Scientist: The target is an SCP2 domain-containing protein from Streptosporangiaceae: MGYELRVEREIPLGYTELARSLSAETSPEAAEAGFDLRGLREAGEVVVRFGDATHTIATWSTSACRLVGEPASDWQLAQLAVLSELVGGRLTGEDGEIYSIRDGILEQTGSASVLEFGKLEELLAAGPSSWSE

The starting design is a 71-residue minibinder: RVSLVPFVHRARKRRRELLAGGGTVPRKDFEEFERFVFSIVEKLEADGSKDAAKIIVFLLSWYRELKPLVQ

Modelled complex:
């Protein structure tokens, strides 16, 4: 069982707003991010391409009005953080810690501490690898 | 570069599980967590980056949090 991160918002995220937020025609940021929706309106995945492969970054459920990710790499966390910003959400983990991009740095903030994962641009460029093996 | 997320999230999940155990931690479970943390610390020390050093501090703080609870 993985570690879940959720995109949380004051106003629940609907499917139409999700699809619009990810559309390349909506903003330069959405066009650069390159997220796509796959699956049904009621339940699906947000995916992104890296090289020749397509990777799932988050799952969507209309009944939950929520995006949920289980990142397995710094790259996947970085992608999920970008996705959260595109939809205007706050990315939170199971312990309530917050993941955000501040001055180009991907970081996690808890009640008493800050953990930096690195520069966003470098994490996005590195791709989905985790261990060399 | 080695991704840090899997280590941080695995440690965080295990820490929460051990803390949920009613205020005490079985020695066997703590020793397993200890081995996990020190294996990660060794890899992060070999990495040597500033970001890795900050994660080491984070992991050791969790280790120290659990140690007084061991039975």
């Amino acid at each position: 069982m993985g570690y879940e991160l959720r995109v949380e918002r004051e106003i629940p995220l609907g499917y139409t707003e999700l699809a619009r937020s990810l559309s390349a025609e909506t903003s330069p940021e959405a066009a650069e991010a390159g997220f796509d929706l796959r699956g049904l309106r009621e339940a699906g995945e947000v995916v992104v391409r890296f090289g020749d492969a397509t990777h799932t970054i988050a799952t969507w459920s209309t009944s939950a009005c929520r995006l949920v990710g289980e990142p397995a790499s710094d790259w996947q966390l970085a992608q999920l953080a970008v996705l959260s910003e595109l939809v205007g959400g706050r990315l939170t983990g199971e312990d309530g810690e917050i993941y955000s991009i501040r001055d180009g740095i991907l970081e996690q903030t808890g009640s008493a501490s800050v953990l930096e994962f690195g520069k966003l641009e470098e994490l996005l460029a590195a791709g989905p690898s985790s261990w060399s093996e | 570069r080695v991704s840090l997320v899997p280590f941080v999230h695995r440690a965080r999940k295990r820490r929460r599980e051990l803390l949920a155990g009613g205020g005490t931690v079985p020695r066997k479970d703590f020793e397993e967590f200890e081995r996990f943390v020190f294996s990660i610390v060794e890899k992060l020390e070999a990495d040597g980056s500033k970001d890795a050093a900050k994660i080491i501090v984070f992991l050791l703080s969790w280790y120290r949090e659990l140690k007084p609870l061991v039975q």

Where does it sit?

Colleague: Its N-terminus and first helix lie along target D74, Y3 and an acidic patch of E94, D95 and E97, while its third helix meets the strand carrying target L115, E116 and F117. All structures and outcomes here are a prediction model's plausible guesses, not measurements. Each mutant is compared with the reference, the best design so far.

Scientist: What does K to M at position 54 of the binder do?

Colleague: K54, in helix 3, forms a salt bridge with target E116. The mutant is far inferior by the score. It cannot be placed confidently on the target, so blaming the lost charge pair is only an inference.

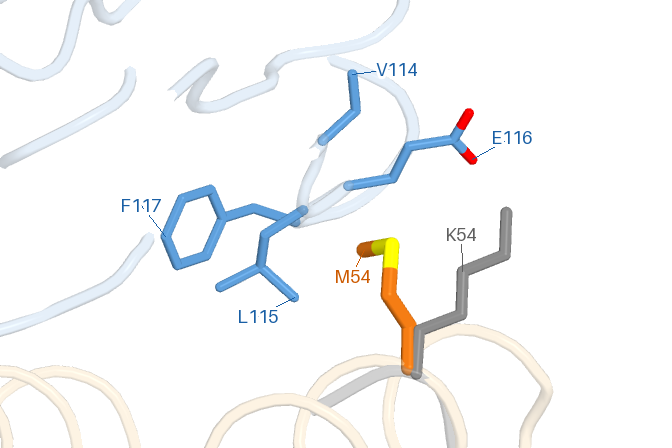
K to M at position 54, overlaid on the reference pose, with the old side chain gray, the new one orange and target V114 to F117 blue. Each close-up shows one of several predicted models, with close polar atoms joined by dashes; the description keeps to bonds found in a majority of the models.

Scientist: And K to H at position 13?

Colleague: K13, in helix 1, hydrogen-bonds to the backbone of target G2. By the score, histidine is far inferior. No reliable complex emerges; perhaps the shorter, mostly neutral ring cannot replace lysine's reach and charge.

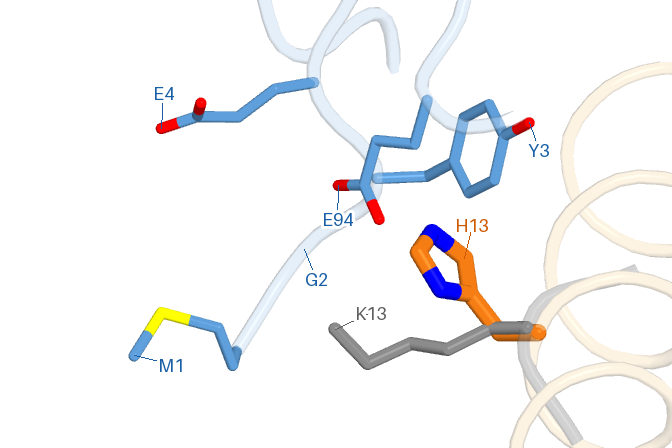
K to H at position 13, overlaid on the reference pose near target G2, Y3 and E94.

Scientist: How about R to M at position 1 with D to P at position 51?

Colleague: R1 makes a salt bridge with target D74 and a hydrogen bond to the backbone of target F117. D51, in helix 3, sits near the like charge of target E116. This pair is inferior by the score. Methionine finds no lasting contact, and proline only grazes target E116 and F117. Losing arginine's interactions may outweigh any relief of repulsion.

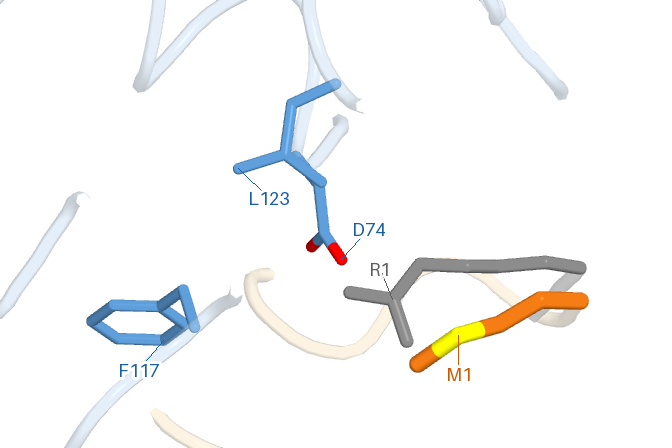
R to M at position 1, with target D74, F117 and L123.

Scientist: What about I to A at position 40?

Colleague: I40, in helix 2, has no stable contact with the target. The mutant is superior by the score and becomes the reference. Alanine makes no contact either, although binder K13 now rests against target Y3. The helices may settle differently, but the contacts offer no direct explanation.

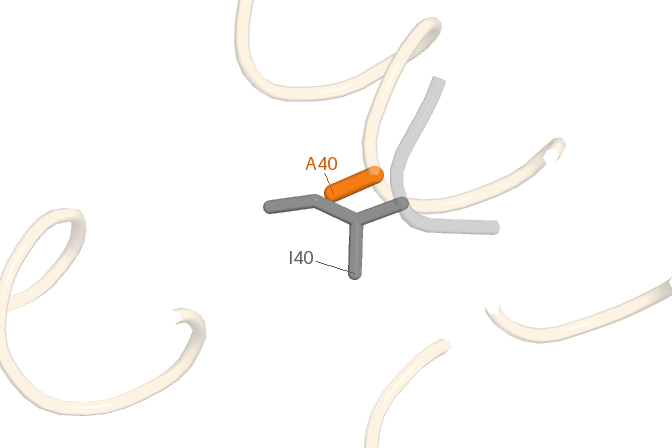
I to A at position 40, with no target residue close enough to draw.

Scientist: With A40 kept, what does R to H at position 16 do?

Colleague: R16, in helix 1, lies against target E94 and forms salt bridges with it and target D95. Histidine comes out inferior by the score. It hydrogen-bonds to target D95, but both bridges go. New contacts elsewhere, including a bridge from binder R15 to target D95, apparently cannot replace a long cation at this acidic patch.

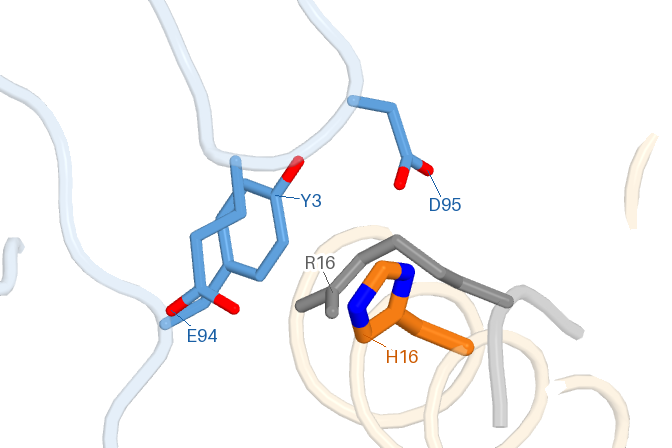
R to H at position 16, with target Y3, E94 and D95.

Scientist: And S to D at position 3 with P to K at position 6?

Colleague: S3, just before helix 1, touches target S73 and hydrogen-bonds to the backbone of target D74; P6 rests on target A72. The score rates this mutant inferior. Aspartate keeps serine's contacts and adds a hydrogen bond to target S129, but brings negative charge beside target D74. Lysine only brushes target A72, and binder V5 and V8 lose some packing. Repulsion, a looser fit or both could be responsible.

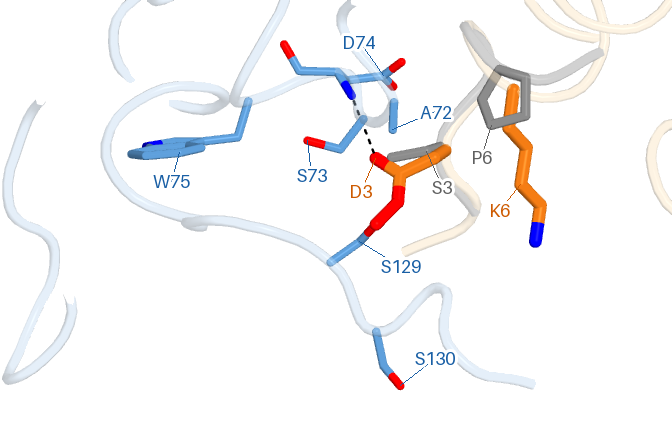
S to D at position 3 and P to K at position 6, with target A72, S73, D74 and S129.

Scientist: What happens with F to Y at position 7?

Colleague: In the current reference, F7 of helix 1 has no persistent target contact. The two designs are about level by the score. Tyrosine leans on target W131, which seems to add little, and F7 stays.

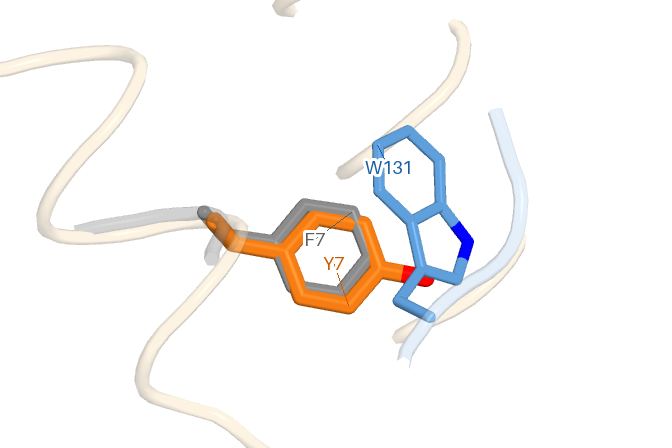
F to Y at position 7, with target W131.

Scientist: Suppose S to N at position 3 accompanies K to H at position 13?

Colleague: S3 meets target S73 and D74, while K13 lies against target Y3. The combination is far inferior by the score, and its placement is uncertain. Histidine alone does similar harm in the starting design, so it may suffice here; asparagine's share is unknown.

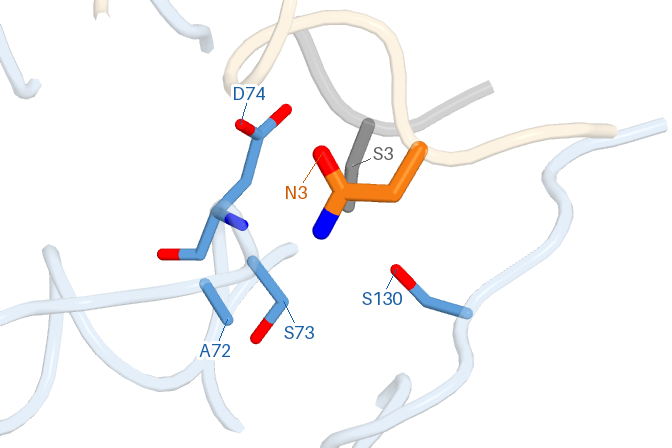
S to N at position 3, overlaid on the reference pose near target S73 and D74.

Scientist: What about R to L at position 1 and K to L at position 13?

Colleague: R1 holds target D74 and F117, and K13 touches target Y3. By the score, the double leucine mutant is far inferior. There is no dependable pose to inspect. Removing two positive charges facing an acidic site is a plausible cause, though their effects cannot be separated.

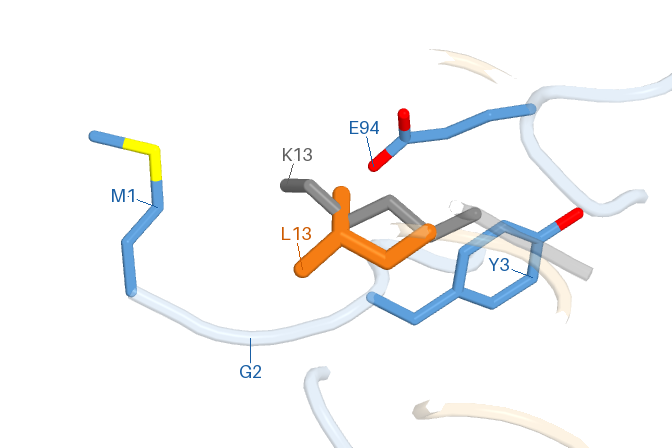
K to L at position 13, with target G2, Y3 and E94.

Scientist: And V to Y at position 2 with S to I at position 3?

Colleague: V2 only skims target D74 and W131, while S3 has its hydrogen bond to the target D74 backbone. This mutant proves far inferior by the score. Tyrosine finds no steady partner, and isoleucine presses against target S73, D74 and S130 without that bond. The loop may need a small polar residue at position 3, but either mutation could contribute.

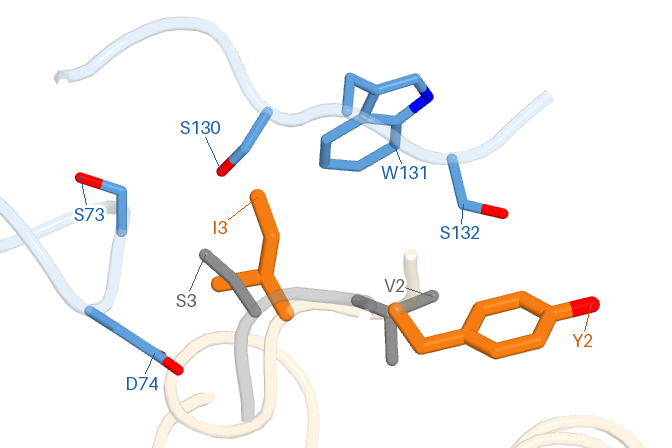
V to Y at position 2 and S to I at position 3, with target S73, D74, S130 and W131.

Scientist: What follows from V to K at position 5 with F to S at position 58?

Colleague: V5, in helix 1, nestles among target S73, D74, L77 and F117, its backbone hydrogen-bonding to that aspartate. F58, in helix 3, covers target S113 and L115. The result is far inferior by the score, with no trustworthy arrangement of the complex. Putting charge into a partly greasy hollow and removing an aromatic cover could both be costly.

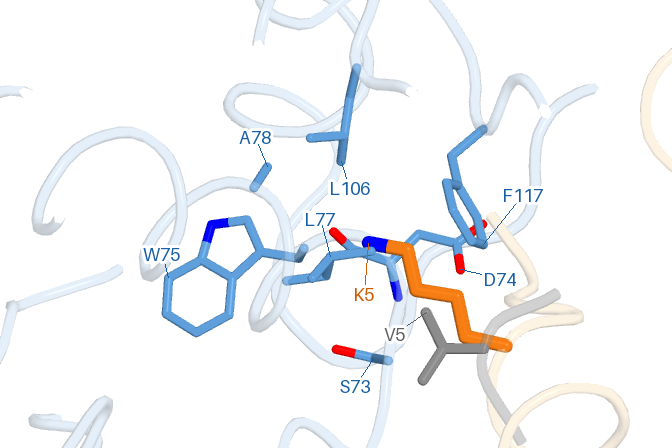
V to K at position 5, overlaid on the reference pose near target D74, L77 and F117.

Scientist: How about R to M at position 1 with V to W at position 2?

Colleague: R1 links target D74 and F117, whereas V2 hardly reaches the target. The score puts this pair as far inferior. Neither new side chain keeps a target contact, although binder S3 and R16 gain hydrogen bonds. The drop exceeds that of the earlier mutant with methionine here, so tryptophan may add a cost, but the backgrounds differ.

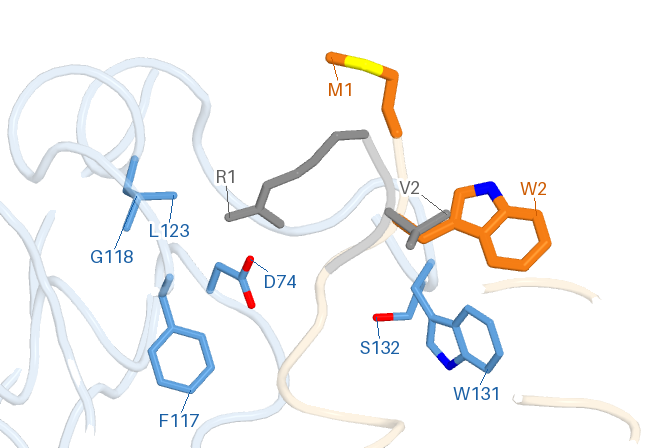
R to M at position 1 and V to W at position 2, with target D74, F117 and W131.

Scientist: And R to Y at position 1, alone?

Colleague: That replaces the same link to target D74 and the F117 backbone. Tyrosine is far inferior by the score. It merely brushes target L123, and both of arginine's interactions vanish. A neutral ring presumably cannot imitate a guanidinium group serving an acid and a backbone together.

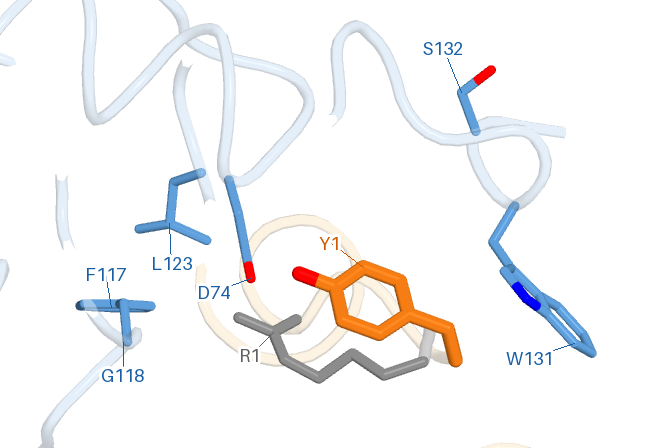
R to Y at position 1, with target D74, F117 and L123.

Scientist: What does I to V at position 55 do?

Colleague: I55, in helix 3, sits against target L115. Valine is superior by the score and joins A40 in the new reference. It keeps that contact, and binder F58 now also reaches target V114. Trimming one carbon may let the helix settle more snugly on the strand.

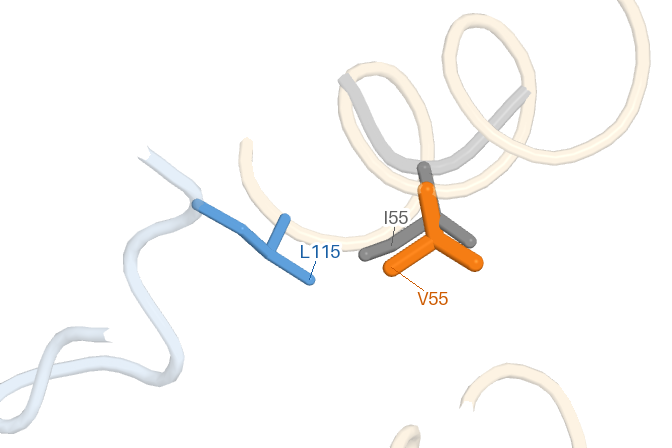
I to V at position 55, with target L115.

Scientist: On that reference, what about R to M at position 1 by itself?

Colleague: R1 still engages target D74 and F117. By the score, the mutant is inferior. Methionine holds nothing steadily, and despite some gains elsewhere, binder S3 and P6 lose packing and binder K54 loses its salt bridge. A long flexible chain seems insufficient without arginine's charged tip.

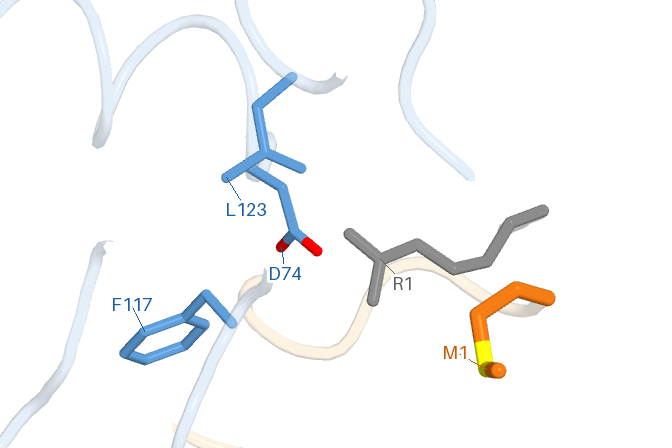
R to M at position 1, with target D74, F117 and L123.

Scientist: And D to Q at position 51 with K to M at position 54?

Colleague: Both old residues face target E116, D51 as a like charge and K54 as a salt-bridge partner. This mutant is superior by the score and becomes the reference. Glutamine lies against target F117 and methionine against target L115, while binder K13, R15 and R16 gain contacts. Methionine alone is far inferior in the starting design, so perhaps lysine is dispensable once the nearby aspartate's charge is gone. However, A40 and V55 are also present now, and neither mutation can take sole credit.

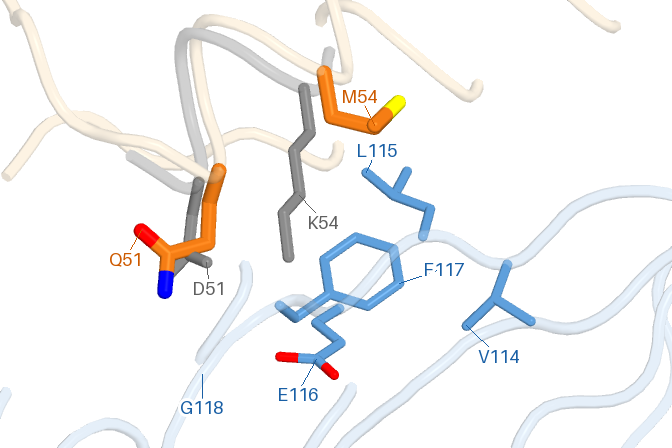
D to Q at position 51 and K to M at position 54, with target L115, E116 and F117.

Scientist: Which design is best overall?

Colleague: The one carrying A40, Q51, M54 and V55. It is far superior to the start by the score, and its interface is confidently predicted: RVSLVPFVHRARKRRRELLAGGGTVPRKDFEEFERFVFSAVEKLEADGSKQAAMVIVFLLSWYRELKPLVQ

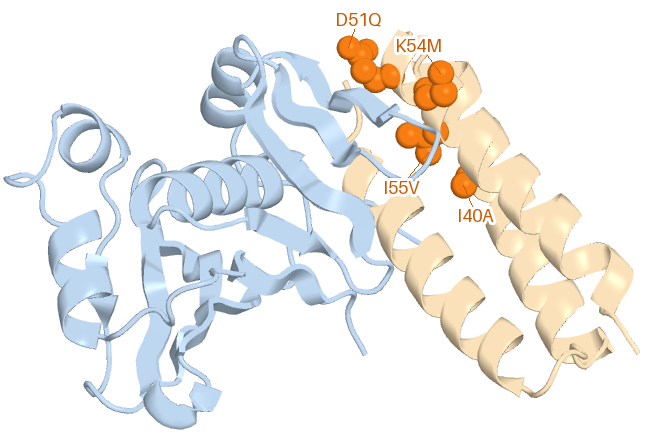
The whole final complex, with the target pale blue, the binder pale orange and side chains that differ from the start as orange spheres.

Scientist: So what does this target want from a binder?

Colleague: The predictions favor long positive side chains facing its acids: binder R1 at target D74, and binder K13 and R16 around target E94 and D95. Binder R12 and R15 also form salt bridges with the acidic patch, and binder H9 hydrogen-bonds to target Y99, though no mutant tests these. Small binder residues S3, V5 and P6 appear to suit the target stretch from A72 to D74, judging from paired mutations only.

Along the strand, the predictions favor uncharged packing: binder V8, M54, V55 and F58 around target L115, and binder Q51 against target F117. Away from the interface, they prefer alanine to isoleucine at binder position 40. For predicted binding, avoid neutral replacements at binder positions 1, 13 and 16, and be wary of bulk at 2 and 3, charge at 3 or 5, and removing K54 while D51 still faces target E116.